Scientist: The target is a VapC45 PIN-like domain-containing protein from Caudoviricetes, and the site spans several strands and neighboring loops.

The target sequence is: MARHRQKPDLVDARQFTGGHENAEALLIWLKSKGCDADWVDNQSVLDIHLVERLQFIAPGSESIIRSAYRKDWIVLKGTNNWRIFSDRSFRERFEKI

The starting antibody Fv, numbered sequentially along each chain, is: VH: EVQLVESGAEVKKPGSSVKVSCKASGGTLKYLIISWVRQAPGQGLEWMGRILRSSGTARYAQKFQGRVTITADESTSTAYMELSSLRSEDTAVYYCARNEHLSDIDIMAYWGQGTTVTVSS VL: QSALTQPASVSGSLGQSVTISCTGTSSDIGDYDYVSWYQQHPGKAPNLMIYDDLRASGVSNRFSGSKSGNTASLTISGLQAEDEADYYCSSSDLNGKFVFGGGTKLTVL

Predicted structure:
Amino acid sequence: MARHRQKPDLVDARQFTGGHENAEALLIWLKSKGCDADWVDNQSVLDIHLVERLQFIAPGSESIIRSAYRKDWIVLKGTNNWRIFSDRSFRERFEKI
Amino acid sequence: EVQLVESGAEVKKPGSSVKVSCKASGGTLKYLIISWVRQAPGQGLEWMGRILRSSGTARYAQKFQGRVTITADESTSTAYMELSSLRSEDTAVYYCARNEHLSDIDIMAYWGQGTTVTVSS
Amino acid sequence: QSALTQPASVSGSLGQSVTISCTGTSSDIGDYDYVSWYQQHPGKAPNLMIYDDLRASGVSNRFSGSKSGNTASLTISGLQAEDEADYYCSSSDLNGKFVFGGGTKLTVL
Repeated sequence: MARHRQKPDLVDARQFTGGHENAEALLIWLKSKGCDADWVDNQSVLDIHLVERLQFIAPGSESIIRSAYRKDWIVLKGTNNWRIFSDRSFRERFEKI
Repeated sequence: EVQLVESGAEVKKPGSSVKVSCKASGGTLKYLIISWVRQAPGQGLEWMGRILRSSGTARYAQKFQGRVTITADESTSTAYMELSSLRSEDTAVYYCARNEHLSDIDIMAYWGQGTTVTVSS
Repeated sequence: QSALTQPASVSGSLGQSVTISCTGTSSDIGDYDYVSWYQQHPGKAPNLMIYDDLRASGVSNRFSGSKSGNTASLTISGLQAEDEADYYCSSSDLNGKFVFGGGTKLTVL
């Protein structure tokens, strides 16, 4: 029986920590990948989220909005496979290399 | 503060079309998505499709592909759902709802009051 | 027919707990599929209660959501008369999928 190991998946992952400097850097990154992106720092959409967030739409996915809240990780796999993870979920699933 | 107001009840004959409107008020969000959900009497909720209001880009549930058209008018903050070739089983309450994407979680956070559409001869 | 399976009805006595299940395939309730729960009283629009394992604003901590394997669960503790309603699970993913379960009628005895 020949055993094989699945190749590890490498991603570009960046944490949204909030504040102008962090938000601006993430917006530049997201826009450089072709996303339409915005930073919301003063408005709640729902009472359950009274916090600062980044929102974006990836190329070709105009009806799918992604939102990162403070401590969330924005993860890009390949060229256009976007995910968002809580800090806890990210640390459980990913490691820095 | 966020409100979705739908157009009034409709009585339609088989084979005709209905167009329900949904005006969203109380918000100025850059990314506004409106879904349409129907519920026949005594039945469950059925997601029909959604639209990104600013771009007019729509997606449809497979069951309704070809019969439903969802459109939007950003200048009036209104979305529309048109269902064609009506049959008696299309008798239902038609809701609009505003989607939110909380992280990767798609939810329907705010709902209109519902529009009753009755299809009878 | 729904891809998400819920019991048609459940019942419980005042002050007790009930659990409503929502079962799908791995493509409907997998690691990257998120389940949300809606409550609907007669004649009213649905109302969001739970998204993933979090409560919507203003929702009592008597409501909790969980997921294990391909099954999501809504647990309501300390049942009250106003909890009598229909409950719908929903599943969504990264590709714009959205689907409702068939609904569960909760009767409070």

Colleague: All structures and outcomes here come from computation, not from measurement.

Scientist: What does heavy-chain D104L do?

Colleague: It is predicted to be deleterious. Leucine removes a negative charge from CDR-H3, but neither this mutant nor the start is placed reliably on the target, so contacts cannot explain why.

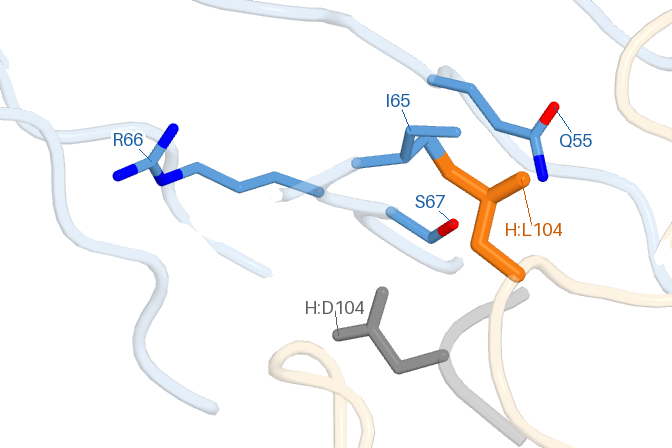
Heavy-chain D104L near target Gln55, Ile65, Arg66 and Ser67, with the old binder overlaid on the new pose (old side chain gray, new orange, target blue). Dashes in these pictures mark polar contacts in a single prediction; the description keeps to bonds found in a majority of the models.

Scientist: And heavy-chain L52Y?

Colleague: That is expected to hurt. It puts a larger, aromatic side chain in CDR-H2, though the binding geometry remains too uncertain to interpret.

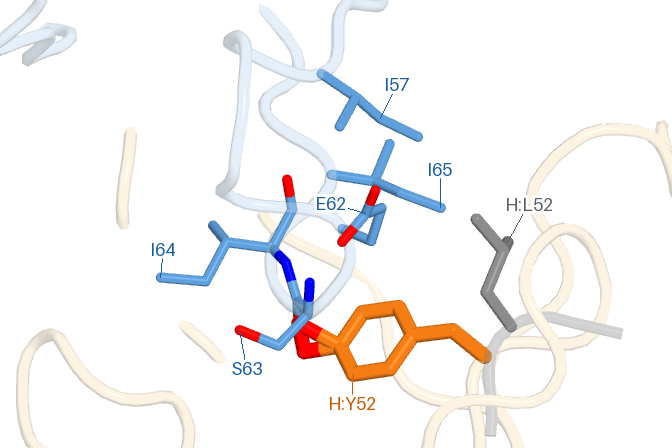
Heavy-chain L52Y near target Ile57, Ser63 and Ile65.

Scientist: What about light-chain S57I?

Colleague: It is predicted to be neutral. This CDR-L2 position turns hydrophobic without settling the pose, and the start remains the running best.

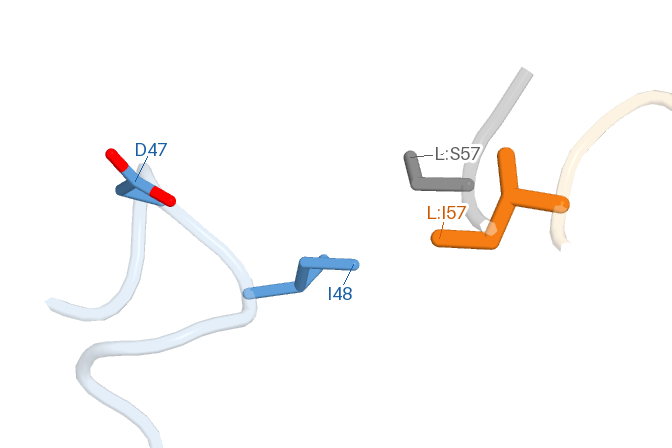
Light-chain S57I near target Asp47 and Ile48.

Scientist: How does light-chain Y32F/S57N/G96D fare?

Colleague: The mutant is less likely to bind, by the model. CDR-L1 loses a hydroxyl, CDR-L2 gains an amide and CDR-L3 gains a charge. With no dependable pose, their effects cannot be separated.

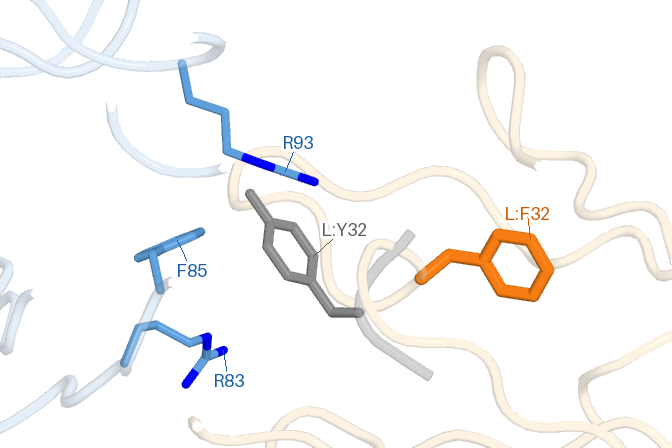
Light-chain Y32F near target Arg83, Phe85 and Arg93.

Scientist: And heavy-chain Y31F?

Colleague: It is expected to help, and becomes the running best. The antibody now has a well-defined pose, with Phe31 of CDR-H1 against target Asp36, Ala37, Asp38, Gln55, Ile57 and Ile65. Dropping the hydroxyl probably suits a partly hydrophobic patch, where burying a polar group can be costly.

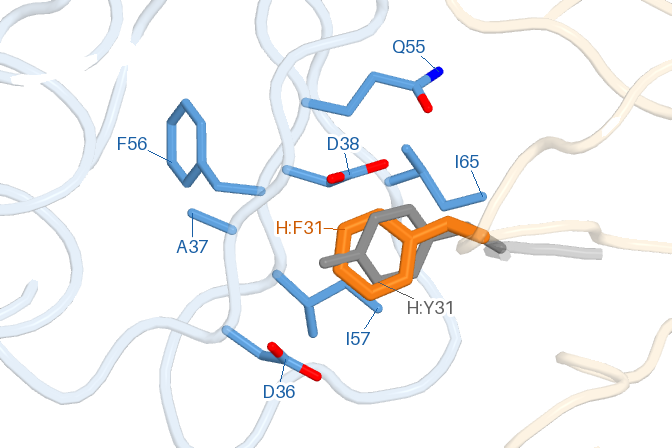
Heavy-chain Y31F near target Asp36, Gln55, Ile57 and Ile65.

Scientist: What happens with heavy-chain S103G?

Colleague: The mutant is far more likely to bind, by the model, and is carried forward. This CDR-H3 position gives up serine's hydrogen bond to target Asp72 but keeps its backbone-to-backbone bond with target Ser67. Heavy-chain Leu52 also trades target Ile57 for Ser63. Glycine's flexibility may let the loop meet the target strand with less strain.

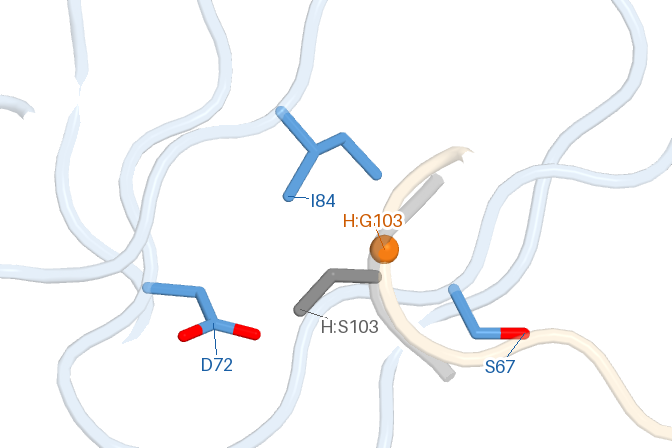
Heavy-chain S103G near target Ser67, Asp72 and Ile84.

Scientist: How about heavy-chain I33V?

Colleague: The prediction is neutral, so Ile33 stays. The shorter valine in CDR-H1 still reaches target Ile65, suggesting that either branched side chain serves. Heavy-chain Tyr110 stops packing against target His49, at no evident cost.

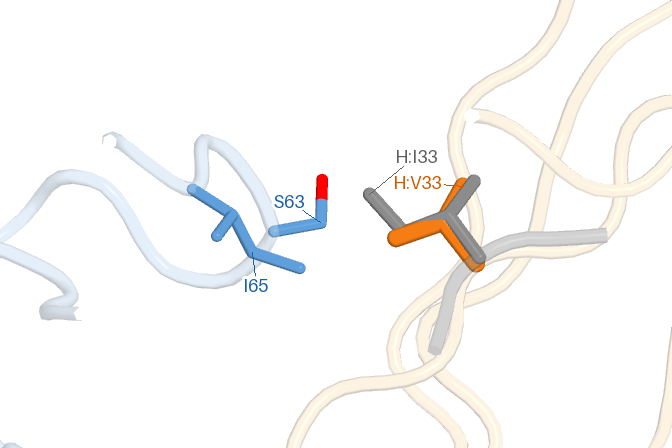
Heavy-chain I33V near target Ser63 and Ile65.

Scientist: What about heavy-chain G103S/D104S with light-chain N95S?

Colleague: Together they are predicted to be strongly deleterious, and the pose becomes unreliable. In the running best, heavy-chain Asp104 forms salt bridges with target Arg66 and Arg83 and hydrogen-bonds to the backbone of target Ile84, while light-chain Asn95 only grazes target Ile64. Losing the carboxylate and the glycine plausibly matters most, but this mutant cannot apportion the blame.

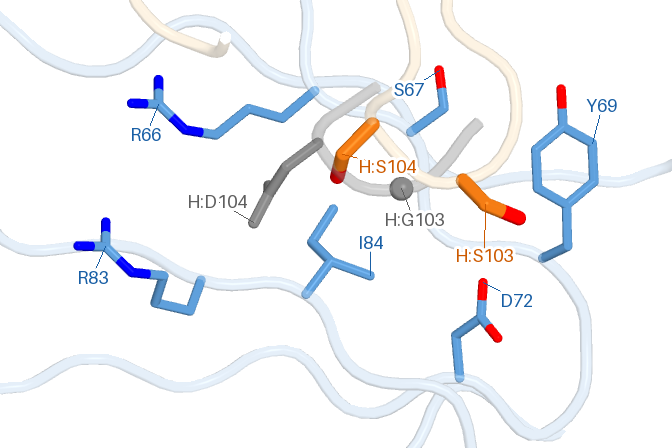
Heavy-chain G103S/D104S near target Arg66, Ser67, Arg83 and Ile84.

Scientist: And heavy-chain F31Y/G103S with light-chain Y34E?

Colleague: That is expected to hurt badly, and no trustworthy pose remains. Light-chain Tyr34 only brushes target Arg83 beforehand. Undoing both favorable heavy-chain changes could explain the drop, leaving the glutamate's own effect unknown.

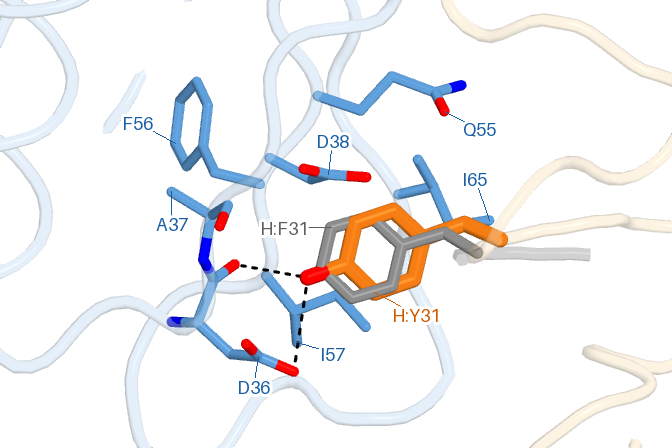
Heavy-chain F31Y near target Asp36, Gln55, Ile57 and Ile65.

Scientist: What does light-chain L94K do?

Colleague: It is predicted to be beneficial and joins the running best. Leucine in CDR-L3 rests against target Arg83, whereas lysine merely skims target Ile64. Elsewhere, heavy-chain Arg59 gains a salt bridge with target Glu62, so the benefit may be indirect.

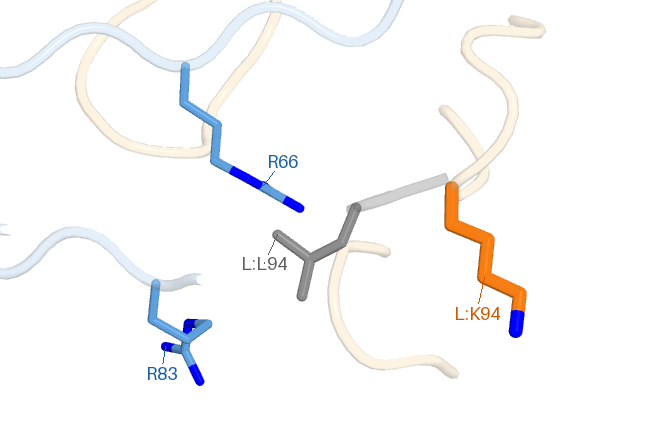
Light-chain L94K near target Arg66 and Arg83.

Scientist: And heavy-chain F31Y on its own?

Colleague: By the model, this mutant is far less likely to bind. Tyrosine adds hydrogen bonds to target Asp36 and the backbone of Asp36 and Ala37. However, heavy-chain Leu29 leaves target Val40 and Leu50, and the salt bridge to target Glu62 disappears. Accommodating the hydroxyl seems to cost more elsewhere than its bonds repay.

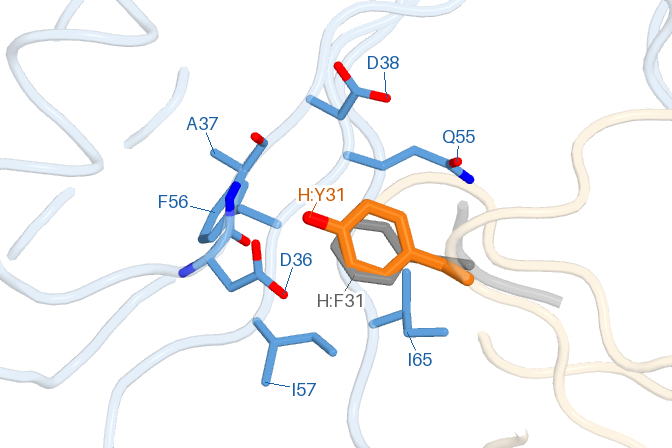
Heavy-chain F31Y near target Asp36, Ala37 and Asp38.

Scientist: How does heavy-chain G103P fare?

Colleague: It is predicted to be highly deleterious. Proline lies against target Tyr69 and Ile84, but the backbone bond to target Ser67 is gone. The antibody shifts, and heavy-chain Asp104 loses its salt bridge with target Arg66. Proline's rigid ring and missing amide hydrogen probably prevent the pairing that glycine allows.

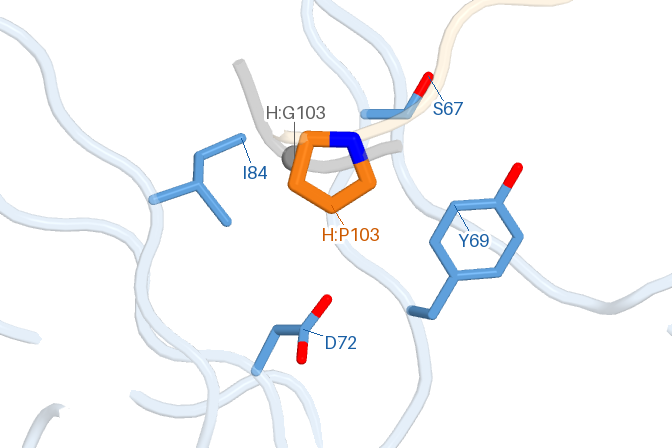
Heavy-chain G103P near target Ser67, Tyr69 and Ile84.

Scientist: What about heavy-chain D104Y?

Colleague: The change is expected to hurt greatly. Tyrosine finds no lasting contact to replace the salt bridges with target Arg66 and Arg83. The pose moves, and heavy-chain Leu29 loses target Leu50. Together with the leucine and serine mutants, this suggests that the arginines favor a compact, negatively charged partner.

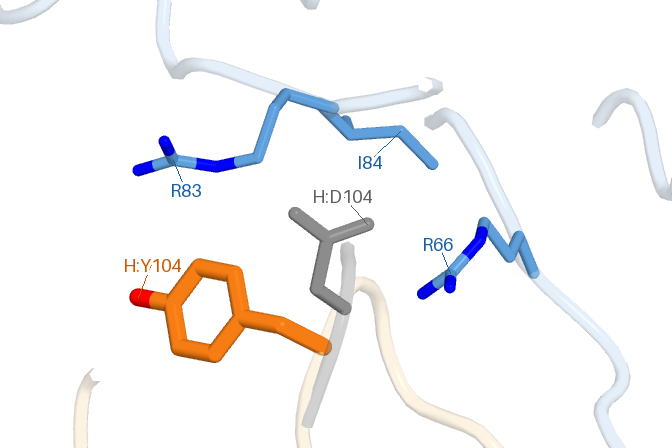
Heavy-chain D104Y near target Arg66, Arg83 and Ile84.

Scientist: And heavy-chain F31Y/H101L/G103S?

Colleague: Binding is much less likely, by the model, and the antibody's placement becomes uncertain. Beforehand, heavy-chain His101 sits against target Ile65 and makes backbone hydrogen bonds with target Ser67 and Tyr69. Leucine arrives with two unfavorable reversions, so its own effect is unclear.

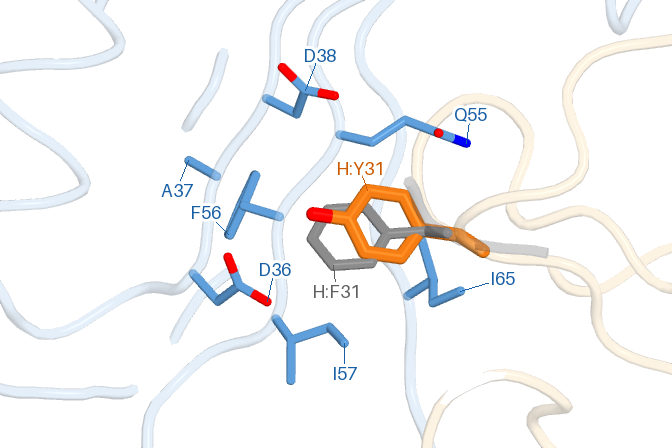
Heavy-chain F31Y near target Asp36, Gln55, Ile57 and Ile65.

Scientist: What about heavy-chain L102V with light-chain K94D/N95D?

Colleague: The combination is expected to help and becomes the running best. Valine packs against target Tyr69 as leucine does, and both light-chain positions still only graze target Ile64. These contacts do not explain the gain, and no single change can take the credit.

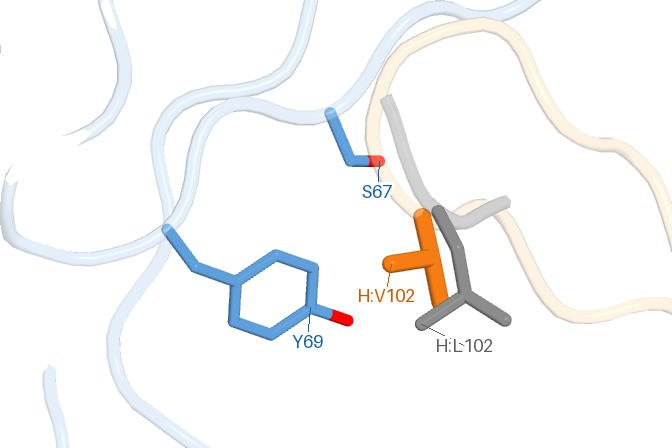
Heavy-chain L102V near target Ser67 and Tyr69.

Scientist: Which design is best overall?

Colleague: That one, carrying heavy-chain Y31F/L102V/S103G and light-chain L94D/N95D. By the model, it is far more likely to bind than the start, and its interface is confidently predicted.

Its sequence is: VH: EVQLVESGAEVKKPGSSVKVSCKASGGTLKFLIISWVRQAPGQGLEWMGRILRSSGTARYAQKFQGRVTITADESTSTAYMELSSLRSEDTAVYYCARNEHVGDIDIMAYWGQGTTVTVSS VL: QSALTQPASVSGSLGQSVTISCTGTSSDIGDYDYVSWYQQHPGKAPNLMIYDDLRASGVSNRFSGSKSGNTASLTISGLQAEDEADYYCSSSDDDGKFVFGGGTKLTVL

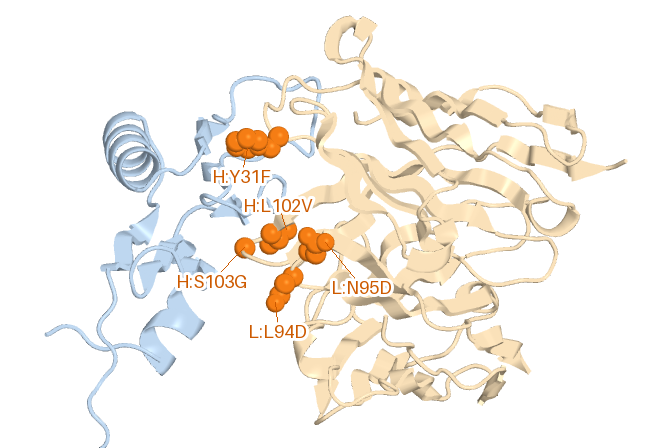
The final complex, with the target pale blue, the binder pale orange and side chains that differ from the start as orange spheres.

Scientist: So what does this target want from a binder?

Colleague: The predictions favor an interface carried by the heavy chain. They call for phenylalanine at heavy-chain 31 against the patch around target Ile57 and Ile65, glycine at heavy-chain 103 for backbone pairing with target Ser67, and aspartate at heavy-chain 104 for target Arg66 and Arg83.

Around these, aliphatic side chains at heavy-chain 29, 33 and 102 supply packing, while heavy-chain Arg59 and Glu100 pair with target Glu62 and Arg53. Light-chain 94 lies at the edge and appears in favored designs with either charge.

The predictions argue against tyrosine at heavy-chain 31 or 52, serine or proline at heavy-chain 103, and losing the charge at heavy-chain 104. At heavy-chain 31 and 103, they prefer the residue that seems to fit over the one offering extra hydrogen bonds.